Mutating a minibinder against a bacterial ferritin/DPS domain protein

The target was a bacterial protein containing a ferritin/DPS domain, a fold built around a bundle of helices.

Target sequence: MTEFTIPGLTDTQSRKIADLLQSQLSTYNDLHLTLKHVHWNVVGPNFIGVHEMLDPQVELVRGYADAVAERIAALGRSPQGTPGAILKDRTWDDYSVGRDTVQAHLAALDLVYSGVIGDTRKAIEQLDELDLVSQDLLIGHSGELEKFQWFVRAHLENSGGQLSNRDALTEKGAAARAKKKSPVK

The binder was a 70-residue miniprotein.

Starting sequence: MRFIRLGGGDDPLTVELARRLNALLDADPDDPAEVRRRIAEVEEHLAAHPELAKRHPGAVKIVARARRRQ

Here is the predicted structure of the unmutated complex.
């Protein structure tokens, strides 16, 4: 670890920025592993469409993680990318759906994206007073993540414009509700 | 932010924990009495059901972070 940081920032400022970005790095690392887990575990009708939809999202989120990690490094800090760092940093539960239908997984994944997007938007707000360059990075990511969630939600929408997982507060609850309301058995 | 990711199923204790956590995260930070009330509601539920803290260590972290800001 070096003792320098980006010109115009104090060591205290760089530490605050890097701590916030570390939480984001762990969020992205958890997300792309979760997306890949779903990619492996979906079964049943529309399997191939969802199986193929998710892999590009995995690769893009890996890129978001890399960009955040390199920003931490540029601040003179050590980005933590290990599984232990993910467990230390996350405030959410491990993804809990195993081998299951597209509808079950996408219902649960919608909650995953809601958490990630909410956390990302909060980080964007906090960076407004800390580092506009890091804020700009996360703004770009947020737009893409919101698009990915839209792809997920498009599979969950019924003919009345309602999501099959509405009112669910847990991943397995969302999955169970989506299976009950699915037009395909 | 208005949503917390909890794993697990639809058991009433986990659902209630999620509800209380979302209320805490949704509380107006400029209303410290509301924030303290929401913290206490999560703590009460976790204290009454100790297995929930073990299953959801992130809930404990959220409460601890909220307490430090008070």
């Amino acid at each position: 670890m070096t003792e320098f940081t980006i010109p115009g920032l104090t060591d205290t400022q760089s530490r605050k920025i890097a701590d916030l970005l570390q939480s984001q790095l762990s969020t992205y690392n958890d997300l792309h592993l979760t997306l890949k887990h779903v990619h492996w575990n979906v079964v049943g009708p529309n399997f191939i469409g969802v199986h193929e939809m998710l892999d590009p999202q995995v690769e893009l989120v890996r890129g978001y993680a890399d960009a955040v990690a390199e920003r931490i490094a540029a601040l003179g800090r050590s980005p933590q990318g290990t599984p232990g760092a993910i467990l230390k940093d996350r405030t959410w539960d491990d993804y809990s759906v195993g081998r299951d239908t597209v509808q079950a997984h996408l219902a649960a994944l919608d909650l995953v994206y809601s958490g990630v997007i909410g956390d990302t938007r909060k980080a964007i707000e906090q960076l407004d007073e800390l580092d506009l360059v890091s804020q700009d990075l996360l703004i770009g990511h947020s737009g893409e993540l919101e698009k990915f969630q839209w792809f997920v939600r498009a599979h969950l929408e019924n003919s009345g414009g309602q999501l099959s997982n509405r009112d669910a507060l847990t991943e397995k609850g969302a999955a169970a509700r989506a299976k009950k309301k699915s037009p395909v058995k | 932010m208005r949503f917390i990711r909890l794993g697990g199923g639809d058991d009433p204790l986990t659902v209630e924990l999620a509800r209380r956590l979302n209320a805490l995260l949704d509380a107006d930070p400029d209303d410290p009495a509301e924030v303290r009330r929401r913290i206490a509601e999560v703590e009460e539920h976790l204290a009454a059901h100790p297995e929930l803290a073990k299953r959801h260590p992130g809930a404990v972290k959220i409460v601890a972070r909220a307490r430090r800001r008070q």

The site comprised the target's R90–S96 loop, the helix bearing L111 and D119, and a stretch around E171. The binder met it mainly through its N-terminal loop and fourth helix. All structures and effects described here were computed, not measured. Each design was compared with the parent sequence, meaning the best one so far. Mutations always refer to the binder, and residues numbered above 70 to the target.

1. R5F/H56Y was predicted to be unfavorable for binding. Binder R5 had formed a salt bridge with target D30 and lain against W92 and V112, while binder H56 had hydrogen-bonded to D93. The variant could not be placed reliably, so lost polar contacts were only a possible cause, and neither mutation could be singled out.

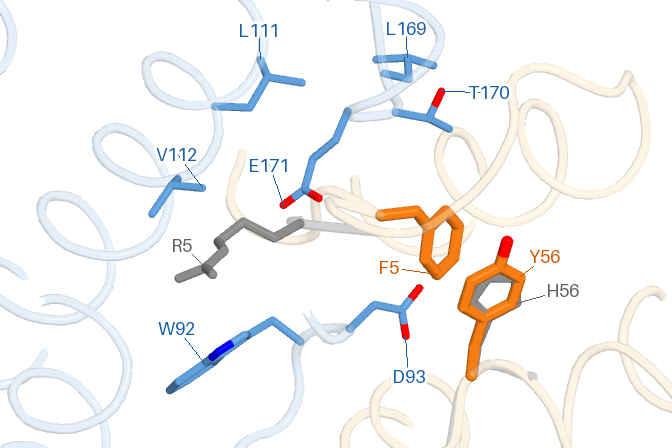
R5F/H56Y overlaid on the parent's pose near target W92, D93 and V112, with old side chains gray, new ones orange and target residues blue. In every panel, a dashed line is a polar contact in that particular model; the text goes by what most predictions agree on, which may be fewer bonds.

2. Relative to the parent sequence, G7S/H56F/I62L weakened the predicted association. The binder's G7 backbone had bonded to D93, and I62 had rested on T91. No dependable pose emerged. Both designs so far had replaced H56, which hinted that its hydrogen bond to D93 mattered.

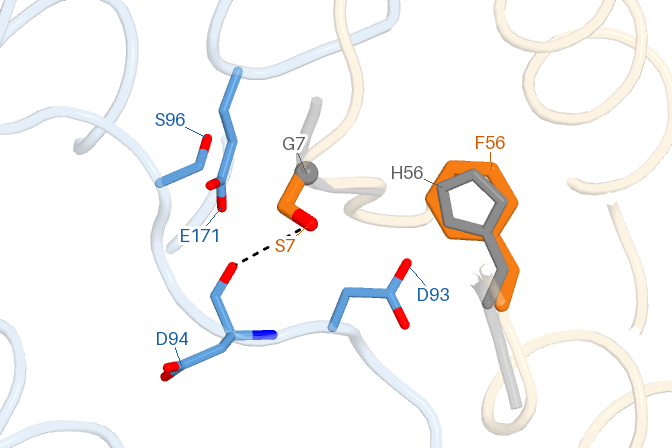
G7S and H56F beside target D93, D94 and S96.

3. For G7N, the prediction was a binder about on par with the parent sequence. Asparagine kept the backbone bond to D93 and added packing against D93 and S96, but the binder's G8–K172 bond and A18–L169 contact disappeared. Gains and losses may have canceled, and the parent was retained.

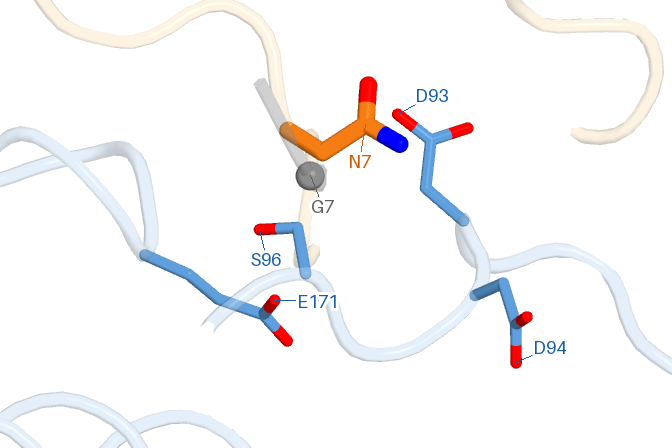
G7N with target D93, S96 and E171.

4. R5Y/L6I/G7S was predicted to make the binder more potent, and it became the parent sequence. Y5 gave up arginine's salt bridge but spread its ring across D93, Y95, L111, V112 and E171, also hydrogen-bonding to E171. I6 kept the backbone bond to E171 and packed against T170 instead of D93. S7 added a side-chain hydrogen bond to D93. An aromatic ring on a partly nonpolar patch and a hydroxyl beside a carboxylate were both plausible gains, though neither was tested alone.

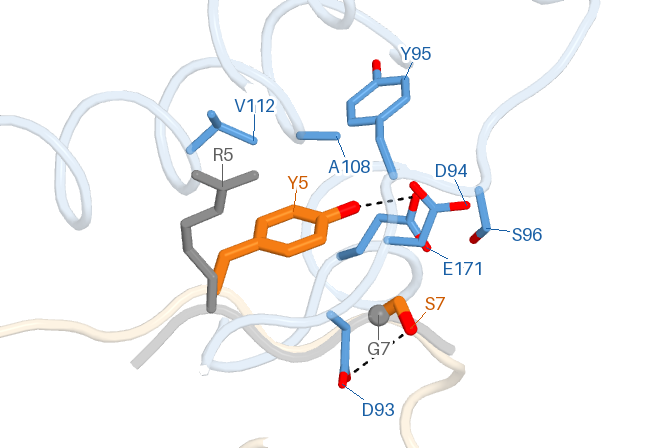
R5Y and G7S among target D93, Y95, V112 and E171.

5. Upon G8I/N22K/G58R, the modelled complex formed far less readily. Binder G8 had made backbone bonds to E171 and K172, whereas N22 and G58 had only grazed the target. The new pose was uncertain. A branched side chain might have disrupted the loop at position 8, but the other mutations could also have contributed.

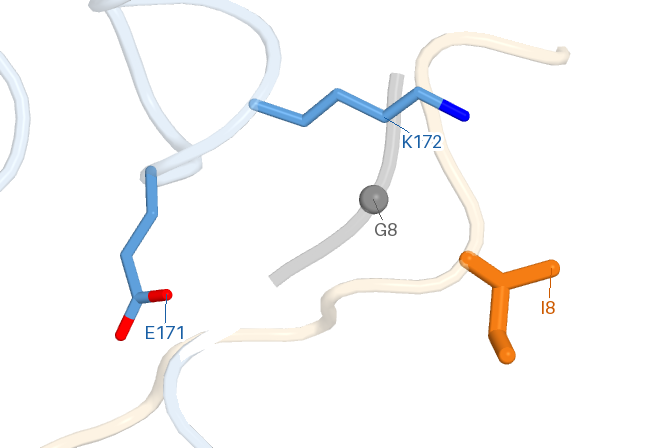
G8I next to target E171 and K172.

6. With F3A/I6L/V15F introduced, predicted affinity fell. Alanine gave up the packing of binder F3 against L111, S114 and L169. L6 kept its backbone bond but left T170, while F15 gained contact with L169. The loss of the ring at position 3 was a likely, though unproven, cause.

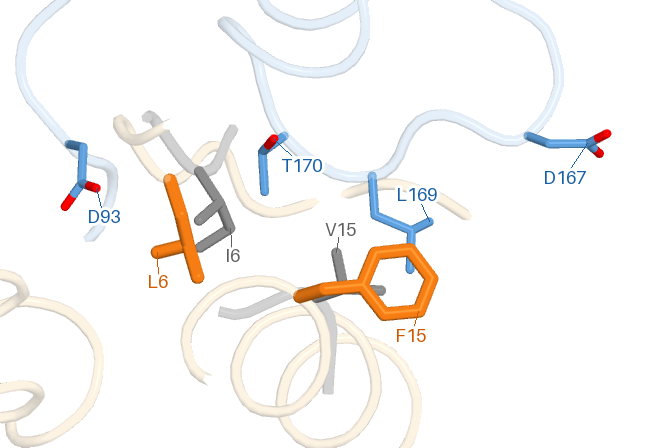
I6L and V15F near target L169 and T170.

7. I4R was unfavorable in the prediction. Isoleucine had lain against T91 and W92. Arginine reached target D30 for a salt bridge and packed on W92, V112 and G115, much as R5 had originally. However, binder R2 lost its salt bridge to D119, and Y5 lost its packing on D93 and Y95. In this setting, the new ion pair apparently did not repay the disturbance to its neighbors.

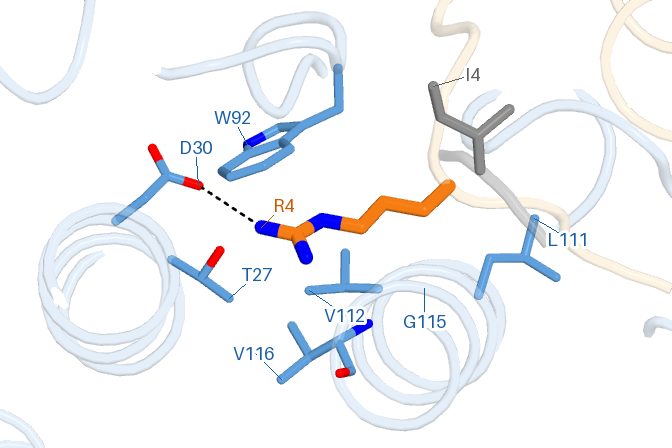
I4R with target D30, W92, V112 and G115.

8. Y5F/K54E strengthened the computed association and was carried forward. F5 kept tyrosine's packing and backbone bond without the hydroxyl bond to E171, suggesting that the ring mattered more than the hydroxyl. Binder D10 gained a salt bridge with R177, and F3 reached G115. Position 54 had no lasting target contact before or after, although an indirect effect of its charge reversal remained possible.

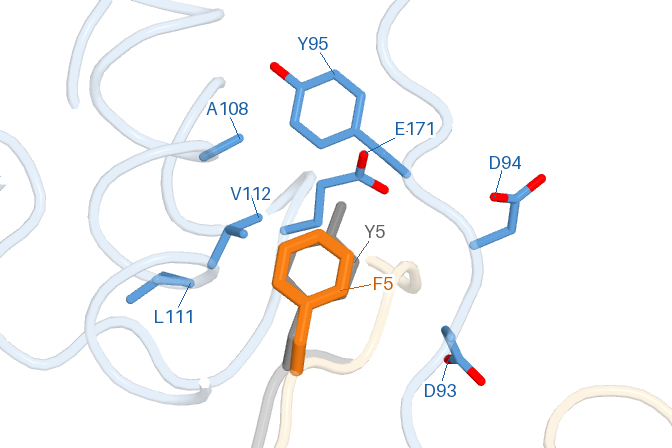
Y5F among target Y95, L111, V112 and E171.

9. I62L gave a binder predicted to be tighter, which became the parent sequence. Leucine rested on T91, as isoleucine had. Binder R65 gained a hydrogen bond to the K88 backbone, and R2 regained contact with G118. The different branching may have seated the fourth helix better. The result also made I62L a less likely culprit in design 2.

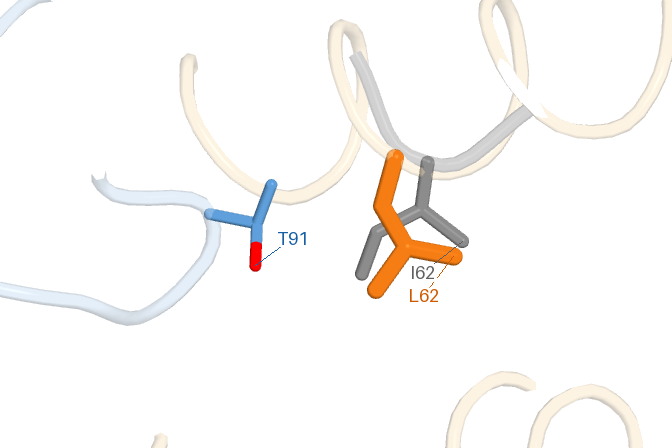
I62L against target T91.

10. G8Q was expected to leave the binder far less potent. Glycine had bonded through its backbone to T170 and K172, and with glutamine no reliable pose was found. This single mutation suggested that the loop needed glycine's small size or its access to unusual backbone angles.

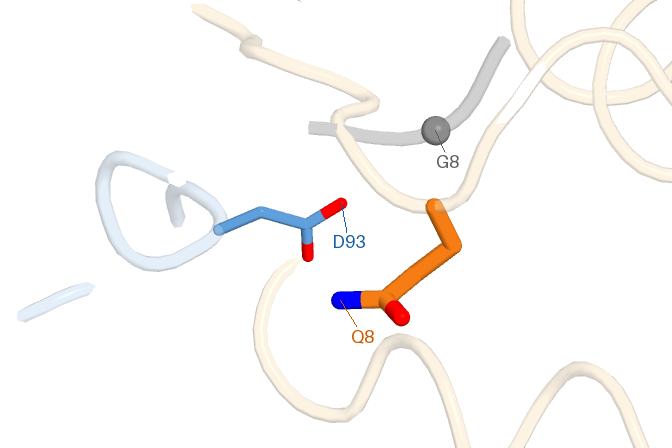
G8Q near target D93.

11. Upon I4R/L46F/R55E, the complex was predicted to form much less readily. R4 kept the W92 contact and paired with D119, while binder R2 lost its own bridge to that residue and F3 left G115. Position 46 made no lasting target contact, and position 55 only brushed D93, before and after. Competition between the arginines or a disturbed binder fold was conceivable, but the contacts did not settle the cause.

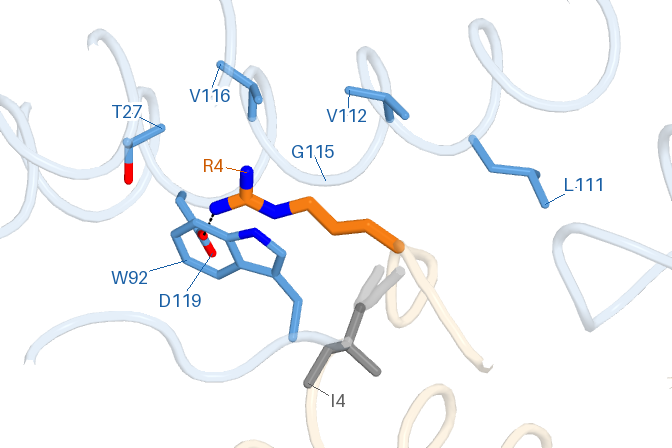
I4R near target W92 and D119.

12. With F5L/K61R/L62V introduced, predicted affinity dropped sharply, and no trustworthy pose remained. These seemingly conservative mutations removed the ring lying on Y95, L111 and V112, shortened the side chain on T91, and replaced the lysine that bonded to the backbone of L87, K88 and R90. Any of them could have spoiled the fit.

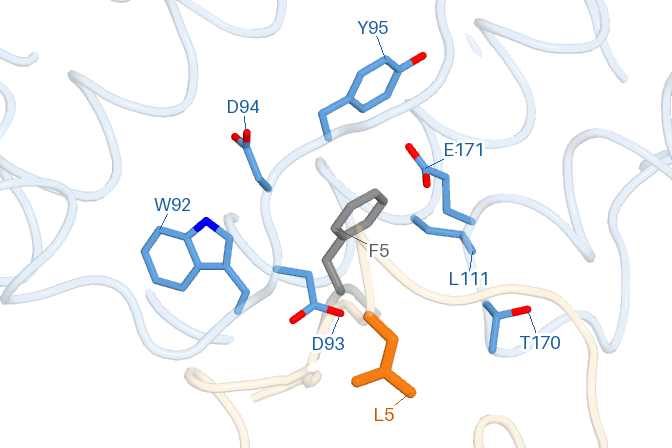
F5L overlaid on the parent's pose near target D93, Y95 and L111.

13. R2Y/G8S/L62N was strongly unfavorable for modelled binding. Y2 could not reproduce arginine's salt bridge to D119. S8 bonded to D93 instead of T170 and K172, and N62 still touched T91 but with a polar amide. Binder F3 also left L111, S114 and L169. The blame could not be divided, although the result agreed with the other replacements of G8.

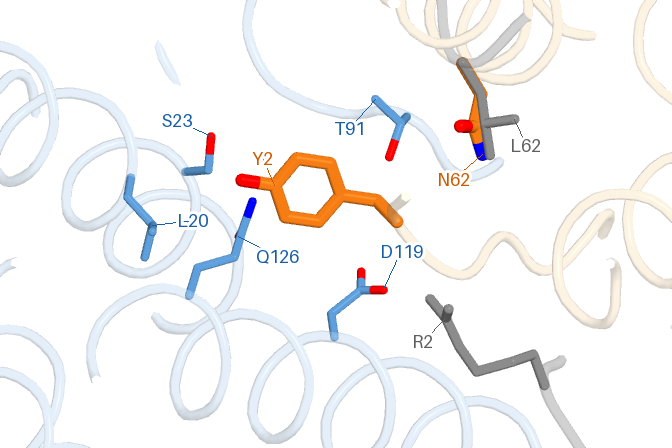
R2Y and L62N with target T91, D119 and Q126, the old binder overlaid on the new pose.

14. Relative to the parent sequence, I4N/R19Y greatly weakened the predicted association. N4 lost isoleucine's contact with W92, while position 19 remained at the fringe of L169. Binder F3 shifted from L111 to W92, and R2 lost its bridge to D119. A short polar side chain was probably a poor cover for the tryptophan, though R19Y was not tested separately.

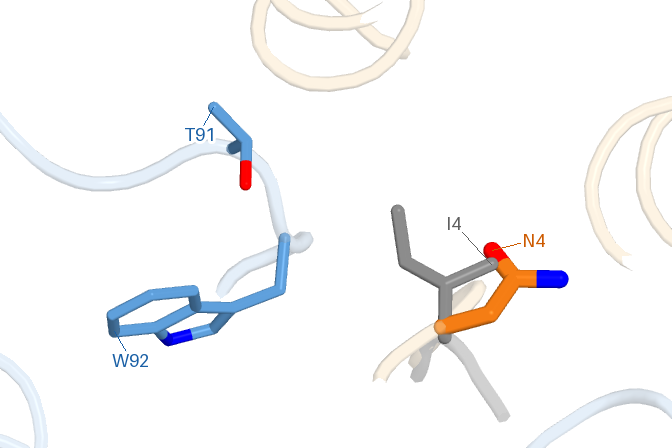
I4N beside target T91 and W92.

15. L62S yielded a binder predicted to be far looser. Serine scarcely reached T91. The binder's N-terminal loop also rearranged, with R2 moving from G118 and K122 toward D89, and F3 from L111 toward T91 and W92. Nonpolar bulk at position 62 thus seemed to help position the wider interface.

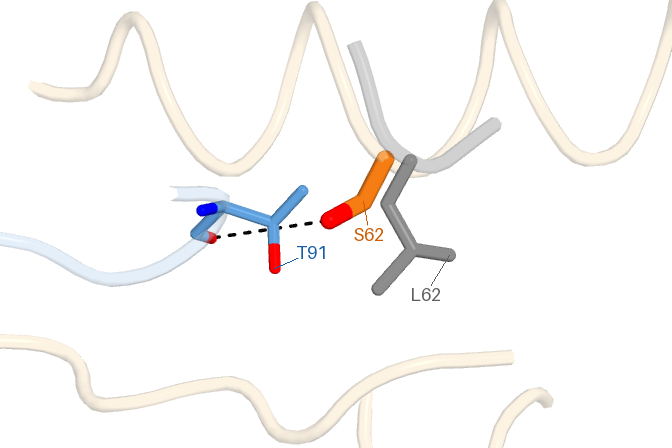
L62S beside target T91.

16. A59E was predicted to make the binder much less potent. Alanine had only lightly touched T91, yet the variant had no dependable pose. Glutamate may have crowded the site or brought negative charge too near D93. Evidently, a light contact did not guarantee room for substitution.

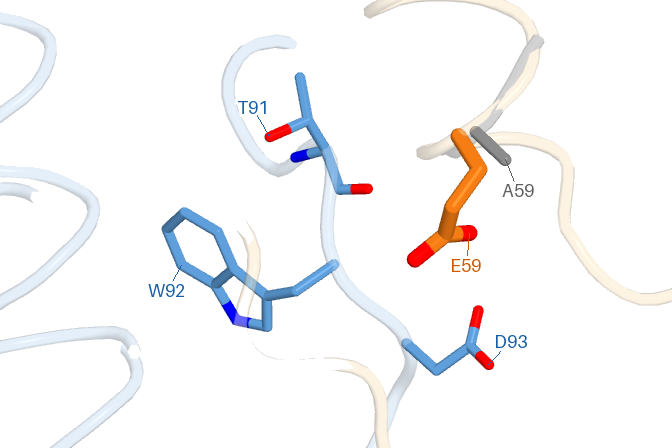
A59E overlaid on the parent's pose near target T91, W92 and D93.

17. Upon F5Y/I6L/S7A, the computed complex formed far less readily. Y5 kept L111, V112 and E171 but lost Y95 and D93, including the backbone bond. L6 added a backbone bond to L169, while A7 lacked serine's hydroxyl bond to D93. Because tyrosine had fitted in design 4, a jointly loosened hold on D93 seemed likelier than a problem with tyrosine itself.

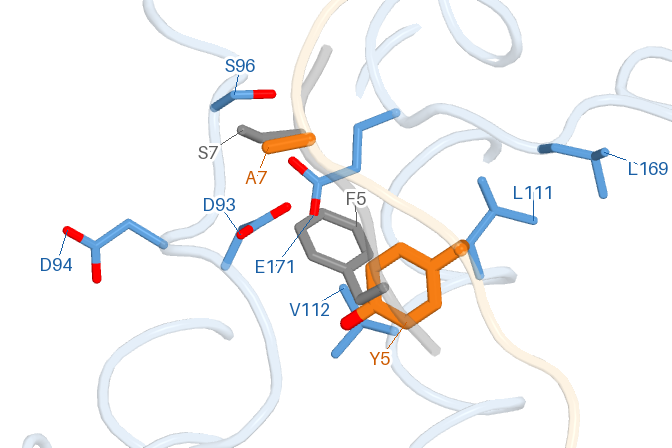
F5Y and S7A with target D93, L111, V112 and E171.

18. With M1Q/I4R/R55E introduced, predicted affinity rose, and the mutations were kept. R4 packed on W92, hydrogen-bonded to T91 and paired with D119, this time without displacing binder R2. Position 1 made no lasting target contact, and E55, like R55, only grazed D93. Design 11 differed only in carrying L46F instead of M1Q, so those positions accounted for the contrast, for reasons the contacts did not reveal.

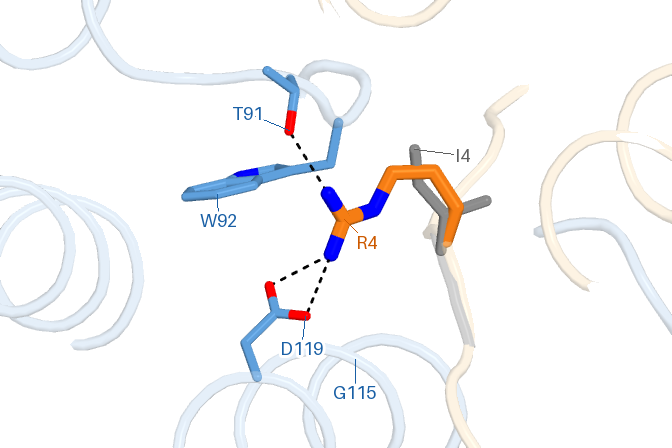
I4R with target T91, W92 and D119.

Design 18 was the best overall, with a confidently modelled interface and predicted binding far better than at the start. It carried M1Q/I4R/R5F/L6I/G7S/K54E/R55E/I62L.

Final sequence: QRFRFISGGDDPLTVELARRLNALLDADPDDPAEVRRRIAEVEEHLAAHPELAEEHPGAVKLVARARRRQ

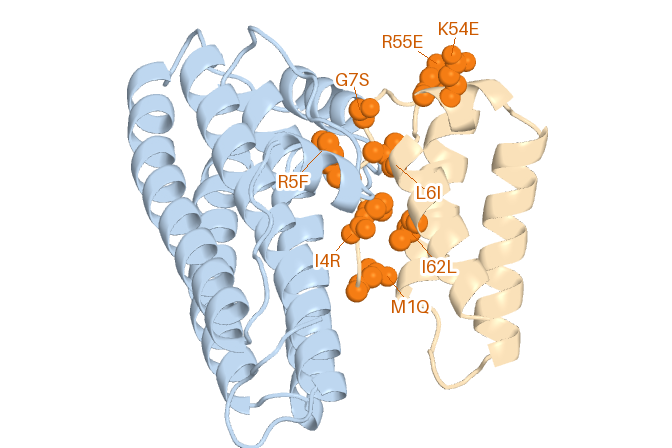
The final complex, with the target pale blue, the binder pale orange and side chains that differ from the start shown as orange spheres.

The predictions favored a binder whose N-terminal loop joined the target's two loop regions, with backbone bonds from position 5 to D93 and from positions 6, 8 and 9 to T170–K172. The preferred side chains were aromatic at positions 3 and 5, around L111, and long enough at position 4 to cover W92, although arginine there depended on context. S7 and H56 supplied hydrogen bonds to D93, while R2 and R4 paired with D119 and D10 with R177. On the fourth helix, the favored arrangement had leucine at position 62 against T91, with K61 and R65 bonding to the target backbone around K88. The clearest things to avoid were replacing G8, putting a small polar residue at position 62 and putting glutamate at position 59. Replacing H56 or removing the rings at positions 3 and 5 also appeared unfavorable, though only in combination with other mutations.